# Mutating a minibinder against a CbrC family protein

The target, a CbrC family protein from Planctomycetia (possibly a single domain of it): MGTIFRYIDDSILPHYVEKEKHCQVCEQEKPQYQIYIDIEFEDSVEQYFSACAECIRKIPLRYFSPKDDEGIIQQLVNQHHPKGTKSASQRFAMMVNICDEYRRTPRLPNFIQHDDWPHCCGDFAEFIGDAGETFFGPYHEFEWWGPENDGALEYGLEGMIGGEDRVSLFRCLACEKKYWTFQCT

The starting design, a 71-residue minibinder: MEFDRFLKSMPGDFDEDEVQELREEFEKYKEKIDTGDPDITDRARIIFKYLFNFLKIYDEQNGNGGFFFFN

Structure prediction before any mutation:
């Protein structure tokens, strides 16, 4: 699991730093990452924002764009921890903690059409890079994450490498099951 | 508005017995905060704030919104 962002592998994170030298929040020269803000923050009205990891942690959660549709985190926790295995208090805290981390996670994966972050074992998976750009195999353990009738499946993971759109790779934090995603215009 | 869309979707995920457990957990945190318990972490304060807001939303959705508040 990442030490800077739970859902982003530390080793690939430096390859995804924004071009801007200064954090838009603290104005210090620090590595910056792209985040989405849904409501006005400090007199700024932006849905796209670049900030360093420290400032991303300080932004109140209510300002982050909701990336979960109404219940994916709740379903994820409740399915993995059915009633009777964890208390309501424990499940509530899990849901809050996952939501807080997930919304603060920079959207480094290539989700051109919509967020479709792989999830397994009651949590989101860790982004481990893009095939052929920041991750160089082996690829045979990766399973497709997406619609069963998607055209990408006809070409397979390796067949999609090197086009205009990236093949994004993930690993479950609990069981280490690996997933690949692909989205294009 | 102060309520996160995430909290507004949660009431359907807990039955009445579970919400009662969450009220008891809320009261435990409230007592610790009111008495200045030095062991309260920043994360626990965040969870407490979310518990308060969730219980307020739950009560409003079930016709009890005027009877629960935190000062």
């Amino acid at each position: 699991m990442g030490t800077i962002f739970r859902y982003i592998d530390d080793s690939i994170l430096p390859h995804y730093v924004e071009k801007e030298k200064h954090c838009q929040v603290c104005e210090q020269e620090k590595p910056q990452y792209q985040i989405y803000i849904d409501i006005e923050f400090e007199d700024s009205v932006e849905q796209y924002f670049s900030a360093c990891a420290e400032c991303i942690r300080k932004i109140p959660l209510r300002y982050f764009s909701p990336k979960d549709d109404e219940g994916i985190i709740q379903q994820l926790v409740n399915q993995h921890h059915p009633k009777g295995t964890k208390s309501a208090s424990q499940r509530f805290a899990m849901m809050v903690n996952i939501c807080d981390e997930y919304r603060r996670t920079p959207r480094l994966p290539n989700f051109i059409q919509h967020d479709d972050w792989p999830h397994c074992c009651g949590d989101f998976a860790e982004f481990i890079g893009d095939a052929g750009e920041t991750f160089f195999g082996p690829y045979h353990e990766f399973e497709w994450w997406g619609p069963e009738n998607d055209g990408a499946l006809e070409y397979g993971l390796e067949g999609m490498i090197g086009g205009e759109d990236r093949v994004s790779l993930f690993r479950c934090l609990a069981c280490e099951k690996k997933y690949w995603t692909f989205q294009c215009t | 508005m102060e309520f996160d869309r995430f909290l507004k979707s949660m009431p359907g995920d807990f039955d009445e017995d579970e919400v009662q457990e969450l009220r008891e957990e809320f009261e435990k945190y409230k007592e610790k905060i009111d008495t200045g318990d030095p062991d309260i972490t920043d994360r626990a304060r965040i969870i407490f704030k979310y518990l308060f807001n969730f219980l307020k939303i739950y009560d409003e959705q079930n016709g009890n919104g005027g009877f629960f508040f935190f000062n």

The site is largely helical. The target's A88, F92, M95, V96 and C99 form a nonpolar strip, bordered by polar residues such as Q74, K83, R91 and R103, and the binder meets it with three helices and a loop. All structures and outcomes below are computed predictions, untested by experiment. Each round mutates the template, meaning the best design so far. Mutations always refer to the binder.

## L22Y

L22, in helix 2, rests against the target's A88, S89 and F92. With tyrosine here, the design scores far below the template. No reliable binding arrangement emerges, so there are no new contacts to read. The larger ring and its hydroxyl probably do not fit the space that leucine fills.

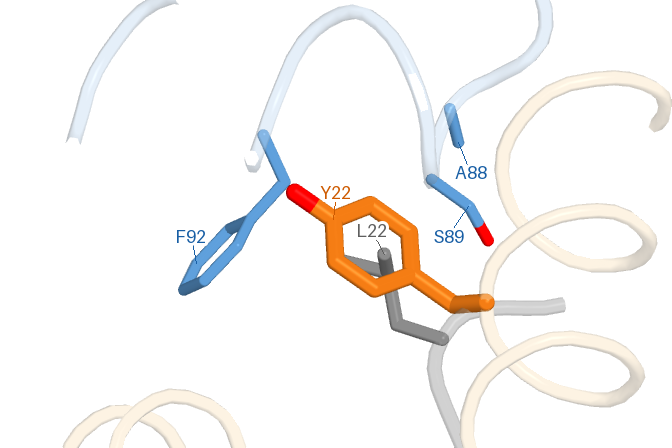
L22Y overlaid on the earlier design's pose near A88, S89 and F92, with the old side chain in gray, the new one in orange and target residues in blue. Only one of the repeated predictions is pictured each time, with dashes for its possible hydrogen bonds; only those that persist from model to model count as bonds in the text.

## E18D

E18, also in helix 2, lies against the target's K83 and A88 and forms a salt bridge with R91. Shortening it to aspartate leaves the predicted binding about the same, and the template stays. D18 pairs with both K83 and R91 and still touches A88, suggesting that either acid suits this basic patch.

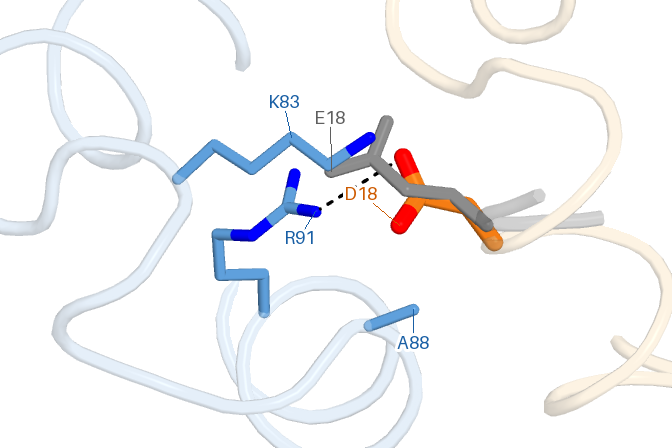
E18D with the target's K83, A88 and R91.

## P11L

P11, in helix 1, has no lasting contact with the target. Leucine in its place is predicted to stabilize the complex, and the variant becomes the template.

L11 makes no lasting contact either, but the binder's D13, F14 and R43 now touch the target's M95, R91 and N97, respectively, while the binder's E21 loses its hydrogen bond to S89. Proline cannot donate a backbone hydrogen bond, so its removal may let the helix settle and present its neighbors better.

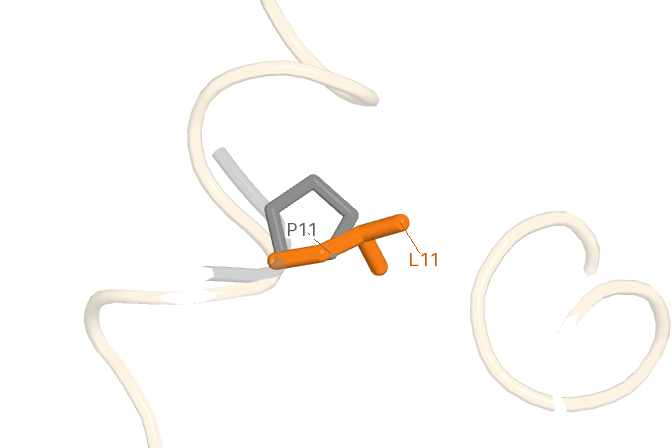
P11L, with no target residue near enough to be drawn.

## F6D

F6 reaches from helix 1 to the target's I73, Q74, M95 and C99. Replacing it with aspartate is expected to hurt. D6 forms a salt bridge with the target's R103, but approaches the like-charged D69 and gives up the ring's packing. The ion pair apparently cannot make up for these costs.

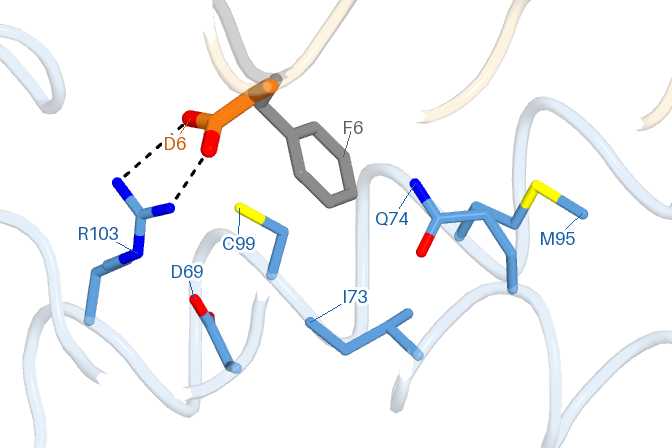
F6D with the target's D69, I73, Q74, M95, C99 and R103.

## F54M

F54, in helix 3, leans on the target's F92. When it becomes methionine, the modelled interface deteriorates. M54 still touches F92, which the binder's I47 now also reaches, while the binder's F6 loses M95. The contacts explain little, although a rigid aromatic ring may suit F92 better than a flexible chain does.

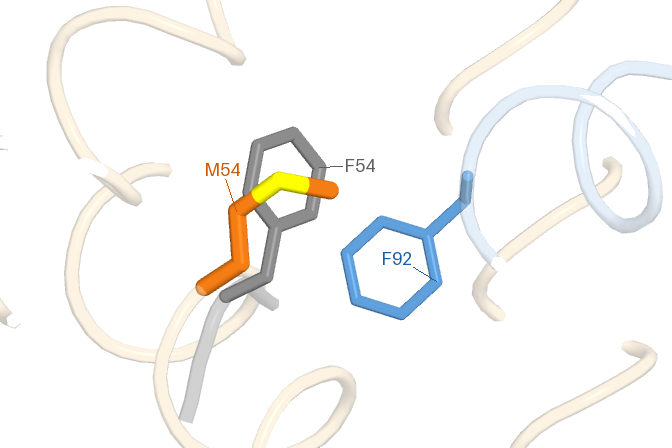
F54M beside the target's F92.

## M10F

M10, in helix 1, lies against the target's Q74, F92 and M95. Phenylalanine here is predicted to weaken binding. F10 keeps Q74 and M95 but misses F92, and new hydrogen bonds elsewhere do not offset the change. Methionine's flexibility may let it reach where a ring cannot.

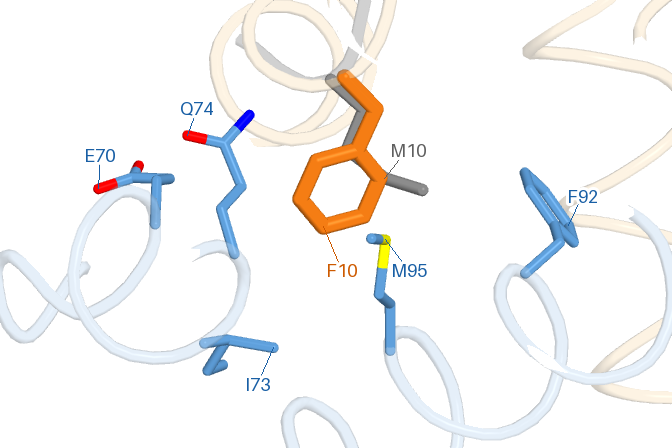
M10F with the target's E70, I73, Q74, F92 and M95.

## F14I

From the loop after helix 1, F14 covers the target's A88, R91, F92 and M95. The isoleucine variant scores below the template. I14 holds no steady contact, and the binder's S9 shifts from the target's Q74 to E70, while M10 loses Q74 and D13 loses N78. Hydrophobicity alone seems insufficient without the ring's reach and breadth.

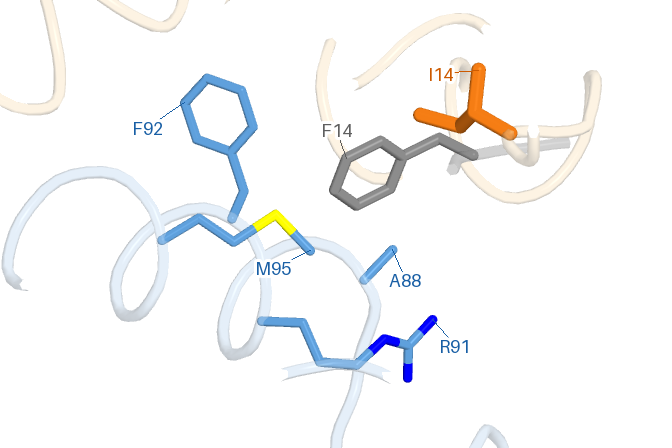
F14I with the target's A88, R91, F92 and M95.

## D13N

D13, in helix 1, touches the target's Q74 and M95 and hydrogen-bonds to N78. Its neutral counterpart, asparagine, scores about level with the template and is not carried forward. N13 retains these contacts and adds a hydrogen bond to Q74, with small gains and losses elsewhere. The charge appears dispensable, provided the side chain can still hydrogen-bond.

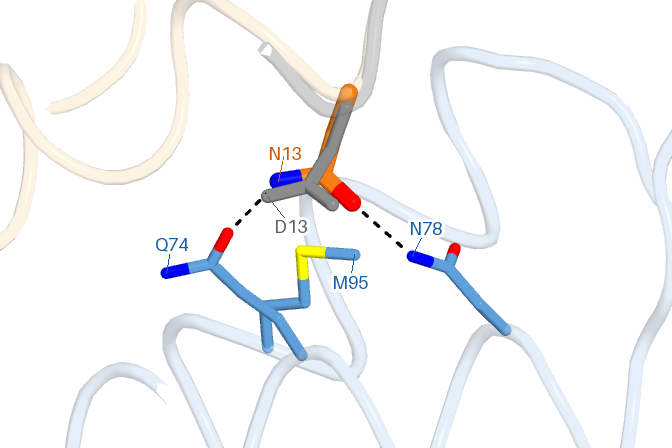
D13N with the target's Q74, N78 and M95.

## F14A

This round trims F14, which spans the target's A88, R91, F92 and M95, to alanine. The mutation is predicted to destabilize the complex severely. The binder no longer finds a convincing placement. Together with the isoleucine result, this suggests that the ring anchors the loop in a way smaller side chains cannot.

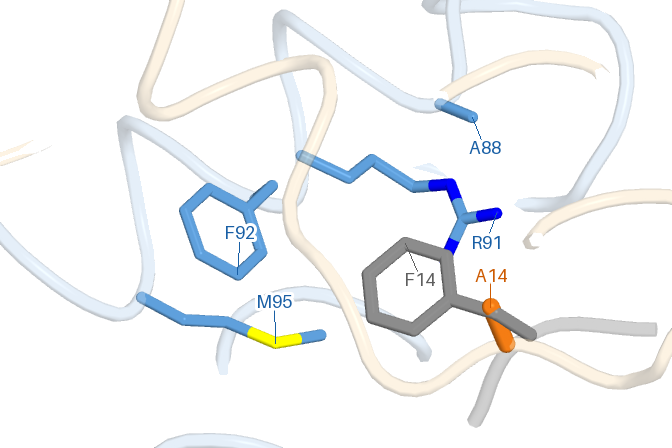
F14A overlaid on the earlier design's pose near the target's A88, R91, F92 and M95.

## F6E

Glutamate now replaces F6, the ring set against the target's I73, Q74, M95 and C99. The design scores below the template. Like aspartate, E6 pairs with the target's R103, sits close to D69 and loses the original packing. The extra length is no remedy, so this patch probably wants a nonpolar group.

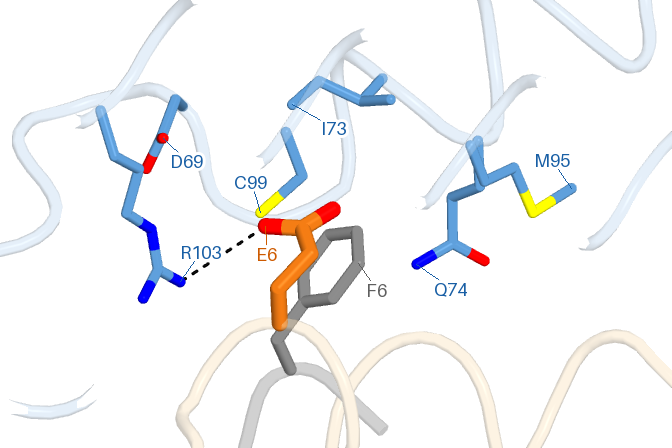
F6E with the target's D69, I73, Q74, M95, C99 and R103.

## E21I

E21, in helix 2, touches the target's S87 and A88 and hydrogen-bonds to the backbone of A88. Isoleucine is expected to hurt a great deal. The resulting pose is too uncertain to interpret. Plausibly, the target's backbone needs a polar partner here, and an isoleucine side chain cannot accept a hydrogen bond.

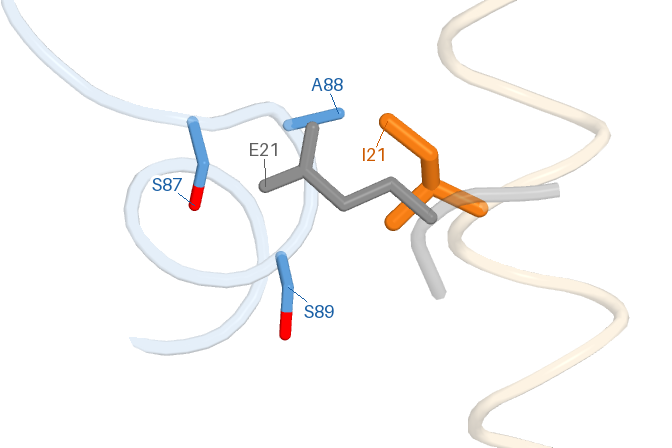
E21I with the target's S87, A88 and S89.

## L22V

L22, nestled against the target's A88, S89 and F92, is shortened to valine. The modelled interface deteriorates sharply. V22 reaches only A88, and the binder's D13, F14 and I47 lose M95, R91 and V96, respectively. Since larger tyrosine and smaller valine both fare badly, the position seems to require a close match in size and shape.

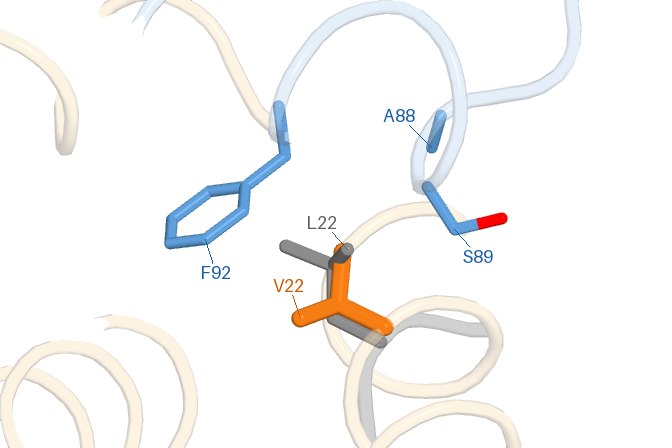
L22V with the target's A88, S89 and F92.

## E2S

E2, at the start of helix 1, has no persistent partner on the target. Serine is predicted to strengthen binding, and this design, still carrying P11L, becomes the template.

S2 hydrogen-bonds to the backbone of the target's F64, rests on P66 and uses its own backbone to bond with R103. The binder's F6 and M10 also gain the target's V96, although I47 loses it and the salt bridge from the binder's D15 to K83 disappears. A small polar residue probably lets the helix end tuck against the target's loop.

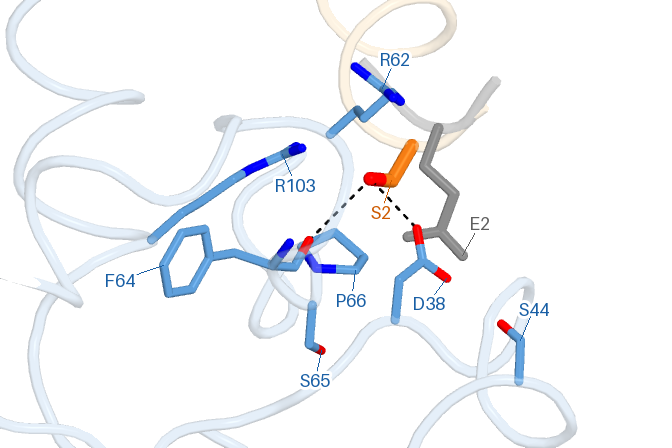
E2S with nearby target residues, including F64, P66 and R103.

## F3Q

In the new template, F3 of helix 1 sits against the target's L61 and C99. Changing it to glutamine is predicted to weaken binding. Q3 only grazes the target's R62, and farther along the helix M10 loses V96 and D13 loses R91 and M95. The binder's E21 gains hydrogen bonds, but these apparently do not replace the nonpolar packing.

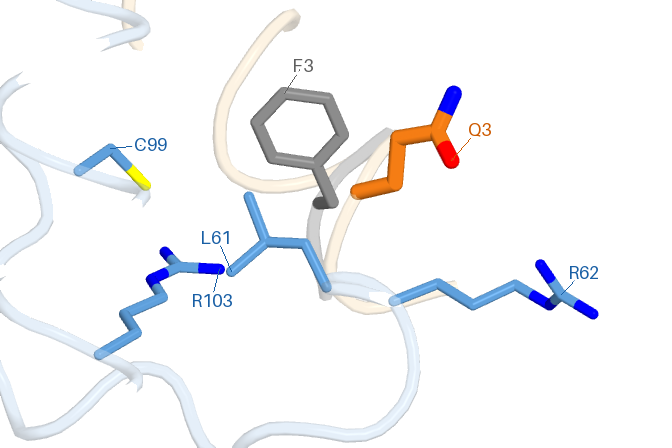
F3Q with the target's L61, R62, C99 and R103.

## F69L

F69, in the binder's C-terminal tail, makes no regular contact with the target. Leucine is expected neither to help nor to hurt appreciably, and the template is kept. L69 is likewise unengaged, which probably explains the indifference.

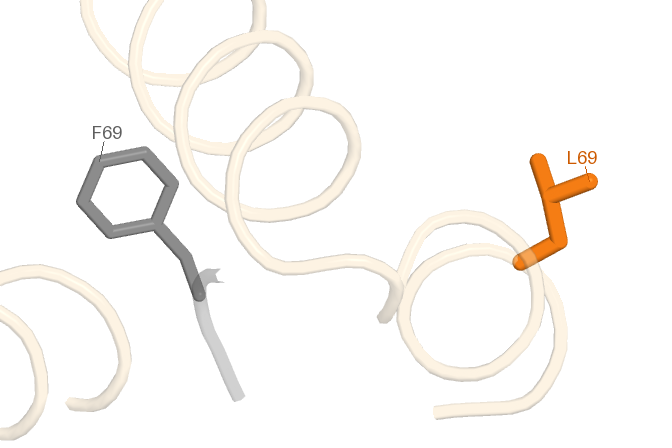
F69L with the old binder overlaid on the new pose, and no target residue near enough to be drawn.

## The resulting design

The best design overall is E2S/P11L, which scores far above the start and has a confidently predicted interface.

Its sequence: MSFDRFLKSMLGDFDEDEVQELREEFEKYKEKIDTGDPDITDRARIIFKYLFNFLKIYDEQNGNGGFFFFN

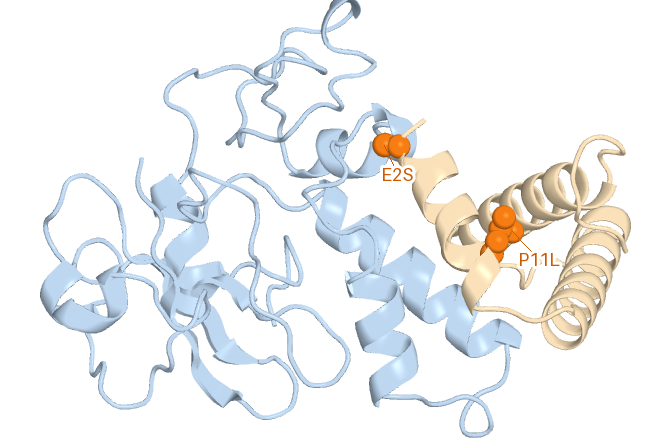
The final complex, with the target in pale blue, the binder in pale orange and the side chains changed by E2S/P11L as orange spheres.

## What the target wants from a binder

The predictions favor close nonpolar packing along the target's strip from A88 to C99. The binder's F6 covers I73, M95 and C99, and F3 covers L61 and C99, while M10, F14, L22 and F54 converge on F92. Shape matters as well as hydrophobicity: phenylalanine is preferred at 3, 6, 14 and 54, methionine at 10 and leucine at 22.

Around this core, the predictions favor polar partners: serine at 2 for the target's loop at F64, aspartate or asparagine at 13 for N78, either acid at 18 for K83 and R91, and glutamate at 21 for the backbone of A88. Within helix 1, leucine is preferred to proline at 11, even without touching the target.

The changes to avoid, on these predictions, are trading the rings at 3 and 6 for polar or acidic groups, shrinking F14, resizing L22 and making position 21 nonpolar.